# Fitting a nanobody to the RsbU N-terminal domain

One arginine on the target's helical surface meets two nanobody side chains at once, forming a hydrogen bond with a tyrosine and a salt bridge with an aspartate. It belongs to the phosphoserine phosphatase RsbU N-terminal domain-containing protein from Actinomycetes, and the sequence here may cover just one domain.

Target: MTDEGVRRNYRAAFLRYLARHEEGALHAAYEIGRAGLEAGLGLLQLVQVHHDVLIEVLQDTPADEVPAVAAAASDFLLEVLSSYDMVQRGFRTDG

Starting nanobody: EVQLVESGGGVVQPGGSLRLSCAASGFTFSLATMYWYRQAAGIERELIASIIGGGTPSYVDSVKGRFTISRDNSENTMYLQMNSLRAEDTGLYYCARLNLRRALANLDNENAWDYWGQGTLVTVSS

Folding the sequences together gives this model.
């Protein structure tokens, strides 16, 4: 079962990214991923949070905006997962 | 257009049970993620439970094991079964769902993110 606090934080960050599409808004995505990795949060648990938030947002998205929201969600998720990818490839965050 | 109407509140003794209902109209209920919030006097509304369209629930720690959220998509109704009630559960209970356009326009005010009902009062007293 997904922690409601993690889901709420993810939802807020994703909504801010959808509204602004700015580099600063993607920083929140990076911070979610980095904090999750440092806290030992499972990768699949984080992806499940993403799916739940995305489904909620898409269900209130006008049909002609769905492709743009889906593309933004993909970009947001990639940023969230960036720290996990670096660890898997053997890089450290310091270099 | 979107309407959410809570019912089922009342006065109950500690340890008792209540079942709240949220009647929904004006949208495709079966696809919507729905929320229960509560608000004690002088405090901001707090999220207590959610349920996605597929029926998977989520709860905050303070109600886990005592409250059960459920939905009947054929009746456009969400429920909150509240067992083992405590004095701290006293408050107004609201159902809610995301208003995407409003959320995107009001990012710093989470109370503006949702459609809300009028609330139903739950009082737990000895």
């Amino acid at each position: 079962m997904t922690d409601e606090g993690v889901r709420r934080n993810y939802r807020a960050a994703f909504l801010r990214y959808l509204a602004r599409h700015e580099e600063g808004a993607l920083h929140a995505a990076y911070e979610i991923g980095r904090a999750g990795l440092e806290a030992g949060l499972g990768l699949l648990q984080l992806v499940q949070v993403h799916h739940d938030v995305l489904i909620e947002v898409l269900q209130d998205t006008p049909a002609d905006e769905v492709p743009a929201v889906a593309a933004a969600a993909s970009d947001f998720l990639l940023e969230v997962l960036s720290s996990y990818d670096m660890v898997q490839r053997g890089f450290r965050t310091d270099g | 257009e979107v309407q959410l109407v809570e019912s089922g509140g009342g006065v109950v003794q500690p340890g008792g049970s209540l079942r709240l209902s949220c009647a929904a109209s004006g949208f495709t209920f079966s696809l919507a993620t729905m929320y229960w919030y509560r608000q004690a006097a002088g405090i901001e509304r707090e999220l207590i439970a959610s349920i996605i369209g597929g029926g998977t629930p989520s709860y905050v720690d303070s109600v886990k094991g005592r409250f059960t959220i459920s939905r009947d998509n054929s009746e456009n109704t969400m429920y909150l079964q509240m067992n083992s009630l405590r004095a701290e559960d006293t408050g107004l209970y609201y159902c809610a769902r995301l208003n995407l356009r409003r959320a995107l326009a009001n990012l710093d005010n989470e109370n503006a993110w949702d459609y809300w009902g009028q609330g139903t009062l739950v009082t737990v007293s000895s």

That arginine is R11, numbering each chain sequentially rather than by an antibody scheme. Each trial makes one replacement in the current lead, initially the starting nanobody. All structures and binding effects here are model predictions, not experimental findings.

## 1. What does Y59R do in CDR2?

The binder's Y59 only grazes target E4. Arginine here is predicted to improve binding, and this design becomes the current lead. R59 makes no lasting contact with the target, so the contacts leave the gain unexplained.

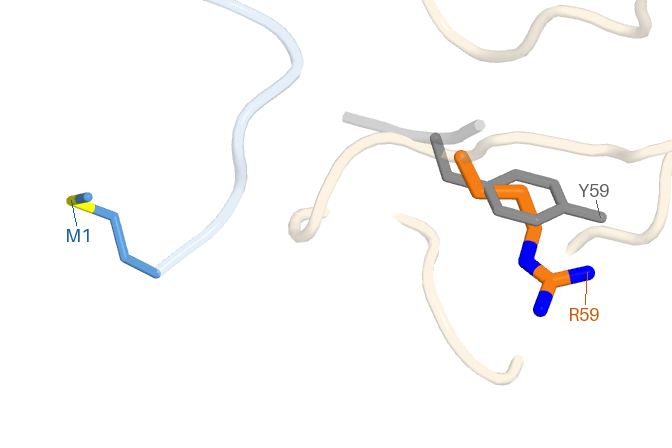
Y59R beside target M1, with the old side chain gray, the new one orange and the target blue. Throughout, dashed lines are the polar contacts of just the one model drawn; the text counts only contacts that most of the models share.

## 2. How does L98Q fare in CDR3?

The binder's L98 rests against target E56 and V57. With glutamine, the modelled interaction gets much weaker, so leucine stays. No reliable binding arrangement emerges, perhaps because a polar amide is a poor substitute for hydrocarbon against valine.

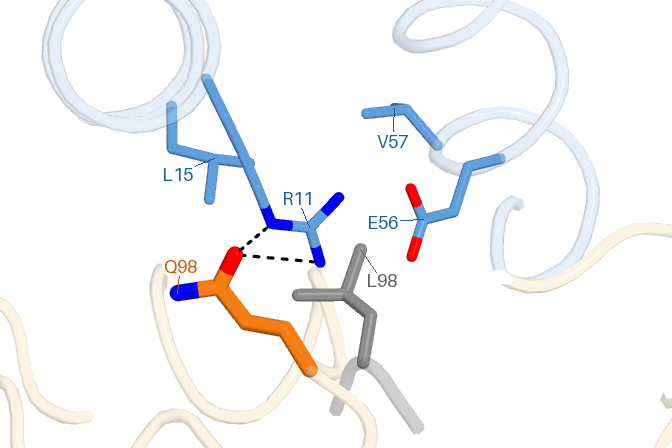
L98Q with target R11, L15, E56 and V57.

## 3. What happens with L104F?

L104, in CDR3, sits against target L15, L18 and A19. Phenylalanine is predicted to be tolerated, with no real gain, and is not kept. The ring meets L18 and A19 but not L15, while binder L31 loses touch with target Q59. One hydrophobic side chain apparently stands in for another.

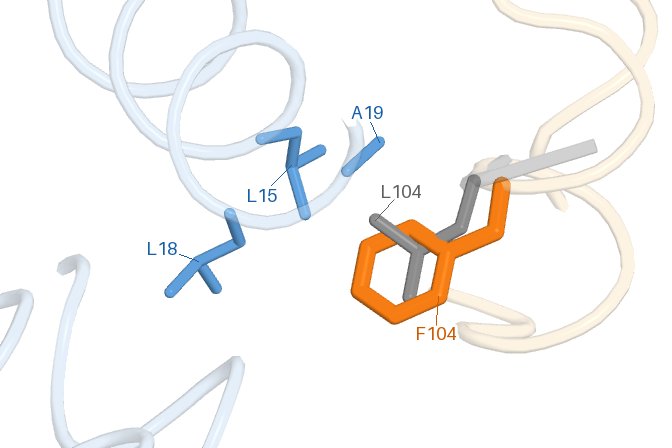
L104F with target L15, L18 and A19.

## 4. And what about L104W?

Tryptophan replaces the same leucine against target L15, L18 and A19. It is predicted to be very damaging and is dropped. The nanobody has no dependable placement, suggesting that the double ring is too bulky for this patch.

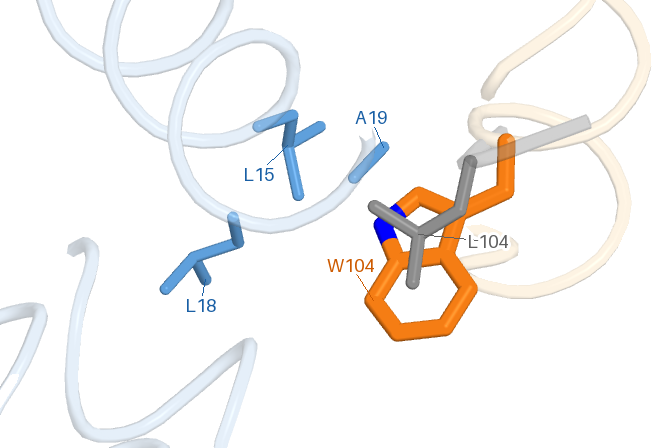
L104W beside target L15, L18 and A19.

## 5. What follows from W113L?

W113 of CDR3 covers target A12, L15 and R16. Leucine is predicted to impair binding severely, so tryptophan remains. The complex becomes uncertain, probably because leucine cannot span as much of the helix.

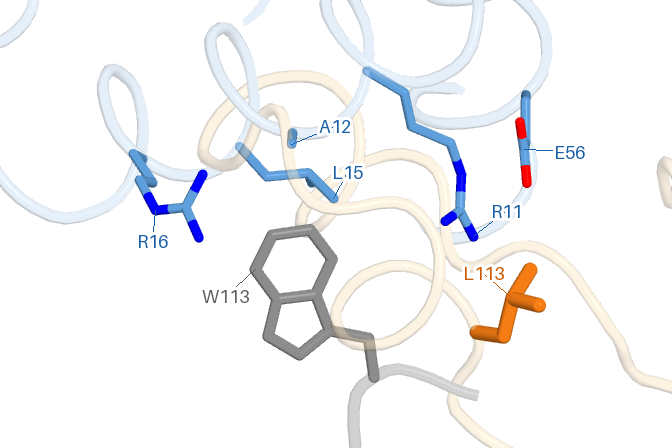
W113L laid onto the earlier pose, with target R11, A12, L15, R16 and E56.

## 6. How does L104N compare?

Asparagine is close in size to the leucine touching target L15, L18 and A19, but polar. The replacement is computed to be strongly unfavorable and is discarded. No convincing pose results; an amide would likely give up water here without finding side chains to hydrogen-bond with.

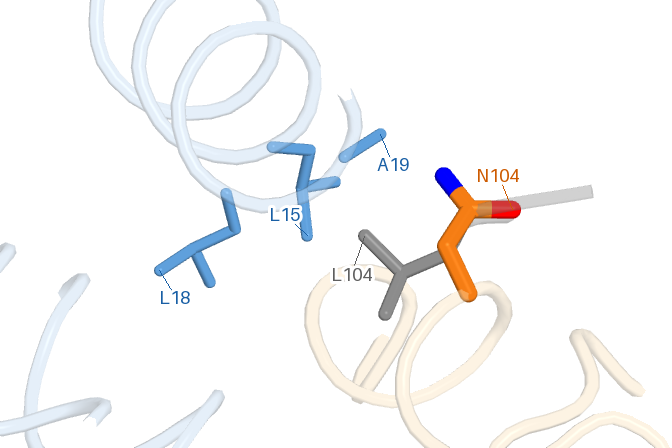
L104N overlaid on the earlier pose, with target L15, L18 and A19.

## 7. What does I52K bring to CDR2?

The binder's I52 makes only glancing contact with target D52. Lysine is predicted to impair binding, and the current lead stands. K52 does lie against D52 and form a salt bridge, but binder L31 loses its contact with target Q59. An ion pair may not repay the cost of stripping water from two charges.

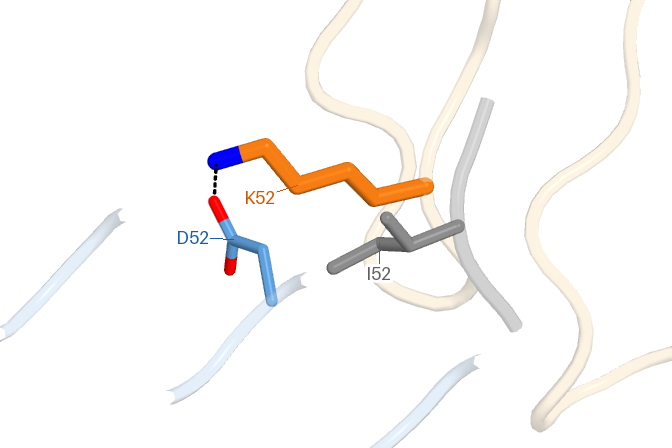
The binder's I52K replacement beside target D52.

## 8. What is the effect of L107Y?

In CDR3, L107 leans on target R16, A19 and R20, with a backbone hydrogen bond to R16. Tyrosine is predicted to be advantageous and joins R59 in the current lead. It keeps those contacts and adds a hydrogen bond to R20, a plausible source of the gain.

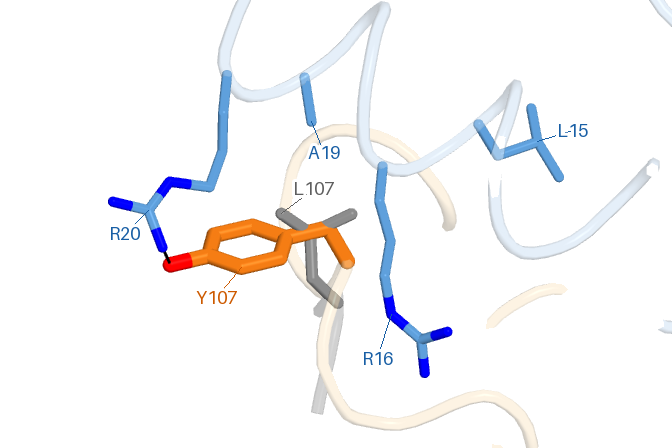
L107Y with target L15, R16, A19 and R20.

## 9. What changes with Y107F?

This replacement removes the hydroxyl from the tyrosine that touches target R16, A19 and R20. The modelled interaction gets far weaker, so tyrosine stays. Phenylalanine retains the backbone bond and touches A19 and R20, but loses the R20 hydrogen bond and the packing against R16. The hydroxyl may help position the ring.

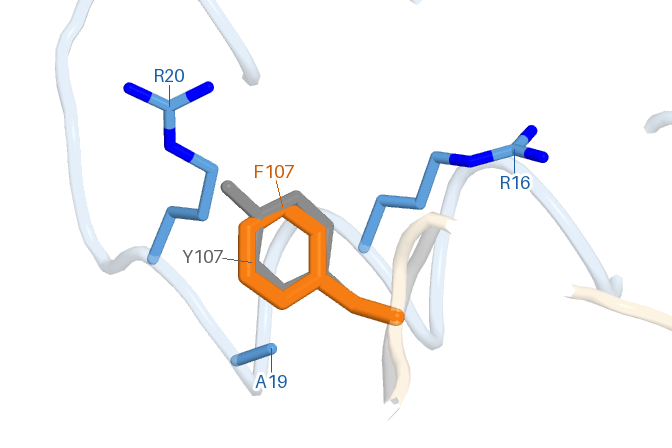
Y107F with target R16, A19 and R20.

## 10. How does Y107Q turn out?

Glutamine puts a flexible, hydrogen-bonding side chain where tyrosine lies across target R16, A19 and R20. It is predicted to be very harmful and is set aside. The binder cannot be placed with confidence, suggesting that polarity cannot replace the packing surface of tyrosine or leucine.

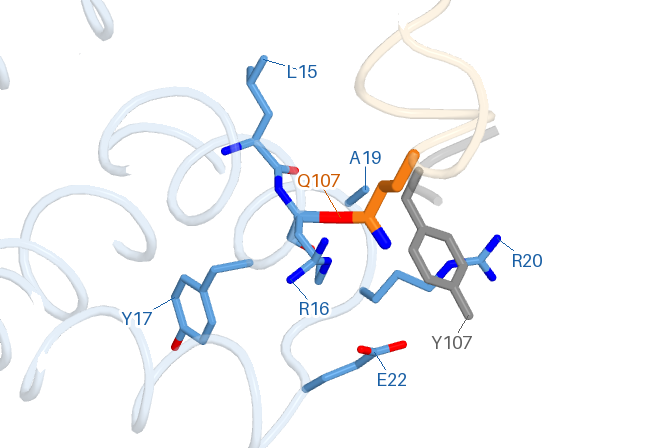
Y107Q among target residues including R16, A19 and R20.

## 11. What does L100D do?

L100 of CDR3 contacts target V57, D60 and T61, with a backbone hydrogen bond to D60. Aspartate is computed to be highly unfavorable, and leucine is retained. No trustworthy pose remains. A carboxylate would probably both forfeit hydrophobic contact and repel D60.

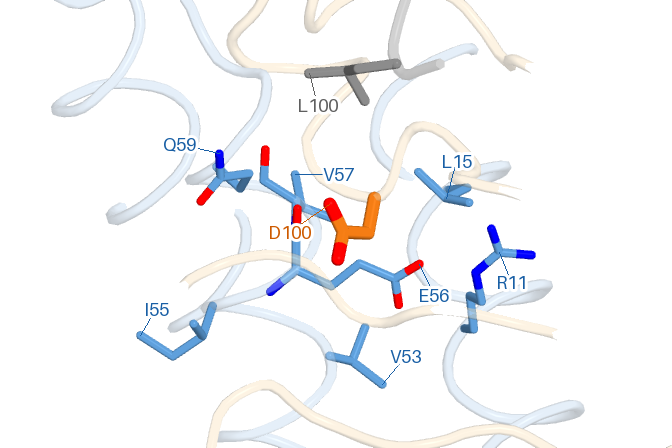
L100D laid onto the earlier pose, among target residues including E56, V57 and Q59.

## 12. Where does L98H lead?

Histidine brings a ring to the spot where leucine meets target E56 and V57. It is predicted to impair binding greatly and is not adopted. As with glutamine, the binding arrangement is unresolved, consistent with a need for a nonpolar side chain of leucine's shape.

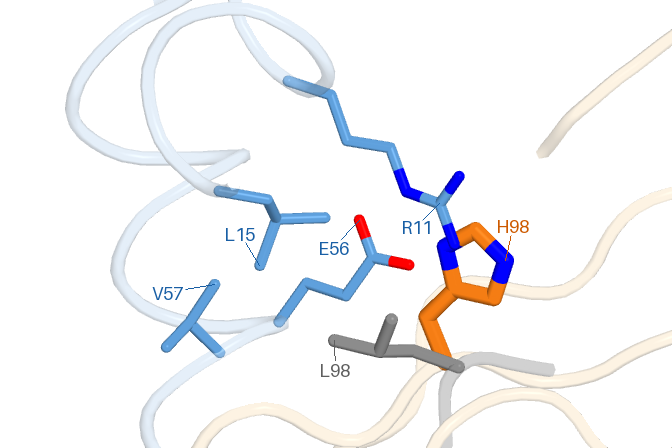
L98H overlaid on the earlier pose, with target R11, L15, E56 and V57.

## 13. How does L104Y behave?

In the current lead, L104 touches target L18 and A19. With tyrosine the modelled interaction gets much weaker, so leucine stays. No clear pose is found. Since phenylalanine is tolerated in an earlier lead, the hydroxyl's added length or polarity is the likely difficulty.

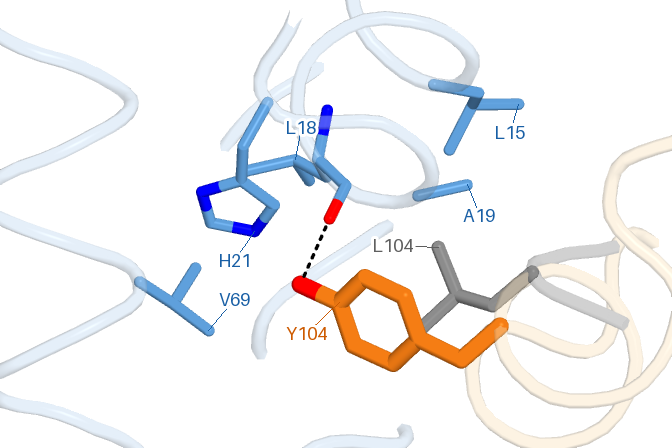
L104Y with target L15, L18, A19, H21 and V69.

## 14. What comes of D108W?

D108, in CDR3, has no persistent contact with the target. Tryptophan is predicted to be severely damaging and is rejected. The nanobody's placement becomes doubtful, which direct contacts do not explain; the replacement might disturb the loop's shape.

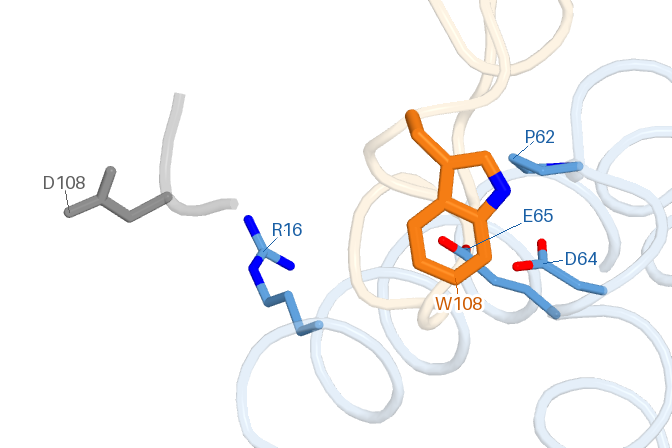
D108W laid onto the earlier pose, with target R16, P62, D64 and E65.

## 15. What happens with E110W?

E110 of CDR3 forms salt bridges with target R8 and R16. Tryptophan is computed to be very unfavorable, leaving the current lead unchanged. There is no well-defined complex, plausibly because a bulky, neutral ring cannot balance the arginines' charge.

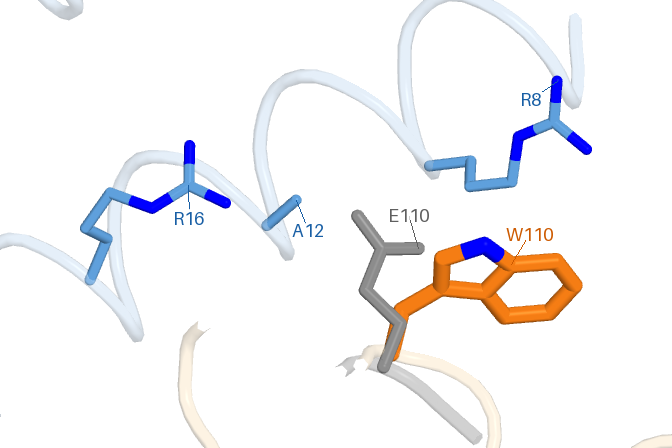
E110W with target R8, A12 and R16.

## 16. How does W113L fare alongside Y107?

The current lead now carries Y107, and its W113 rests on target A12 and L15. Leucine is again predicted to be very harmful and is not kept. The pose is once more unreliable, supporting the idea that the broad ring matters in either background.

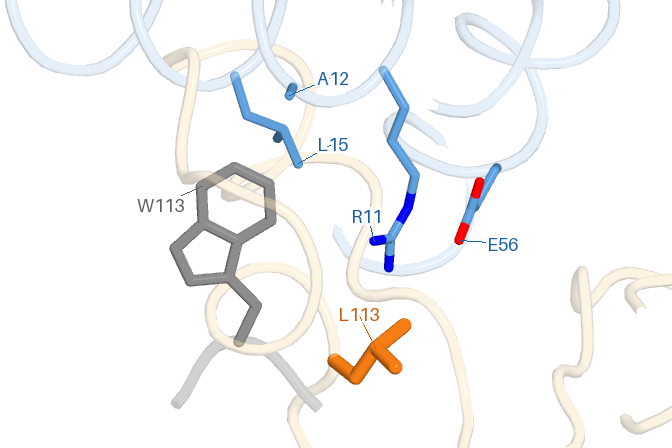
W113L overlaid on the earlier pose, with target R11, A12, L15 and E56.

## 17. What does D114Y change?

D114 of CDR3 supplies the salt bridge to target R11. With tyrosine the modelled interaction gets stronger, and the replacement is carried forward. Y114 hydrogen-bonds to R11, while binder E110 shifts a salt bridge from target R16 to R11 and packs against target R8. Binder R97 gains packing against target D60, and binder Y107 loses its backbone bond to R16. The gain may come from this wider rearrangement, which still gives R11 an acidic partner.

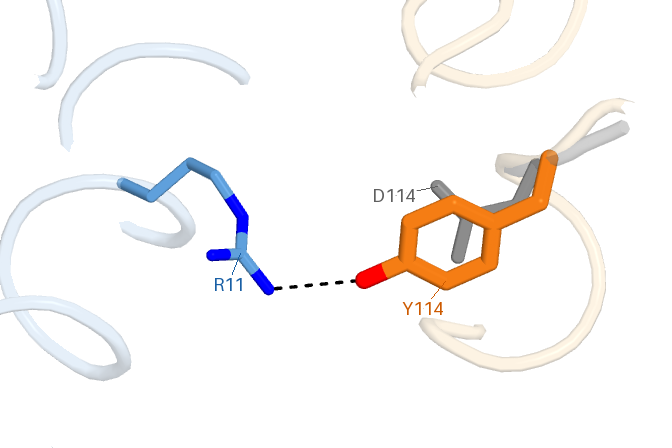
D114Y beside target R11.

## What this target wants from a binder

The best design overall combines Y59R, L107Y and D114Y, which together are predicted to improve binding greatly over the start.

Final nanobody: EVQLVESGGGVVQPGGSLRLSCAASGFTFSLATMYWYRQAAGIERELIASIIGGGTPSRVDSVKGRFTISRDNSENTMYLQMNSLRAEDTGLYYCARLNLRRALANYDNENAWYYWGQGTLVTVSS

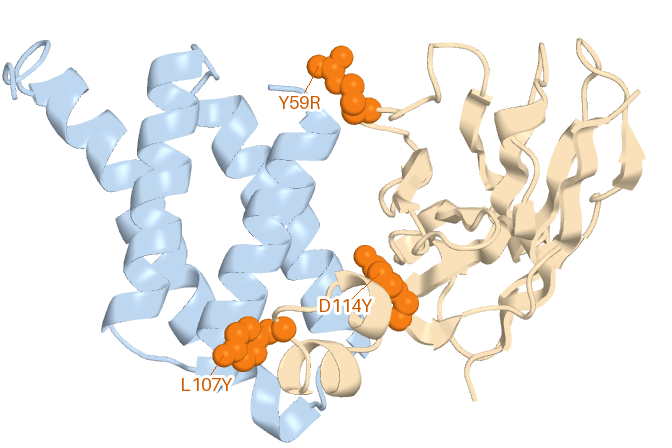
The final complex, with the target pale blue, the binder pale orange and the side chains that differ from the start as orange spheres.

The predictions favor a CDR3 that lays well-fitted hydrophobic side chains on the target's helices: L98 on E56 and V57, L100 on V57, D60 and T61, and the broad W113 on R11, A12 and L15. Binder position 104 suits leucine or phenylalanine against target L18 and A19. At 107, tyrosine is preferred across target R16, A19 and R20, although its hydrogen bond to R20 is not evident in the final model.

Polar partners complete the interface. Binder E110 pairs with target R8 and R11, and binder R97 with target D60. The binder's Y35 and Y114 hydrogen-bond to R11, and its S50 and S58 to target E4 and R7, respectively. Of these positions, only 110 and 114 are tested here.

The predictions argue against polar replacements at 98, 100 and 104, tryptophan at 104, 108 or 110, phenylalanine or glutamine at 107, and leucine at 113. They also caution against judging by contacts alone: a new salt bridge at binder position 52 accompanies weaker predicted binding, while positions 59 and 108 matter with little or no direct contact.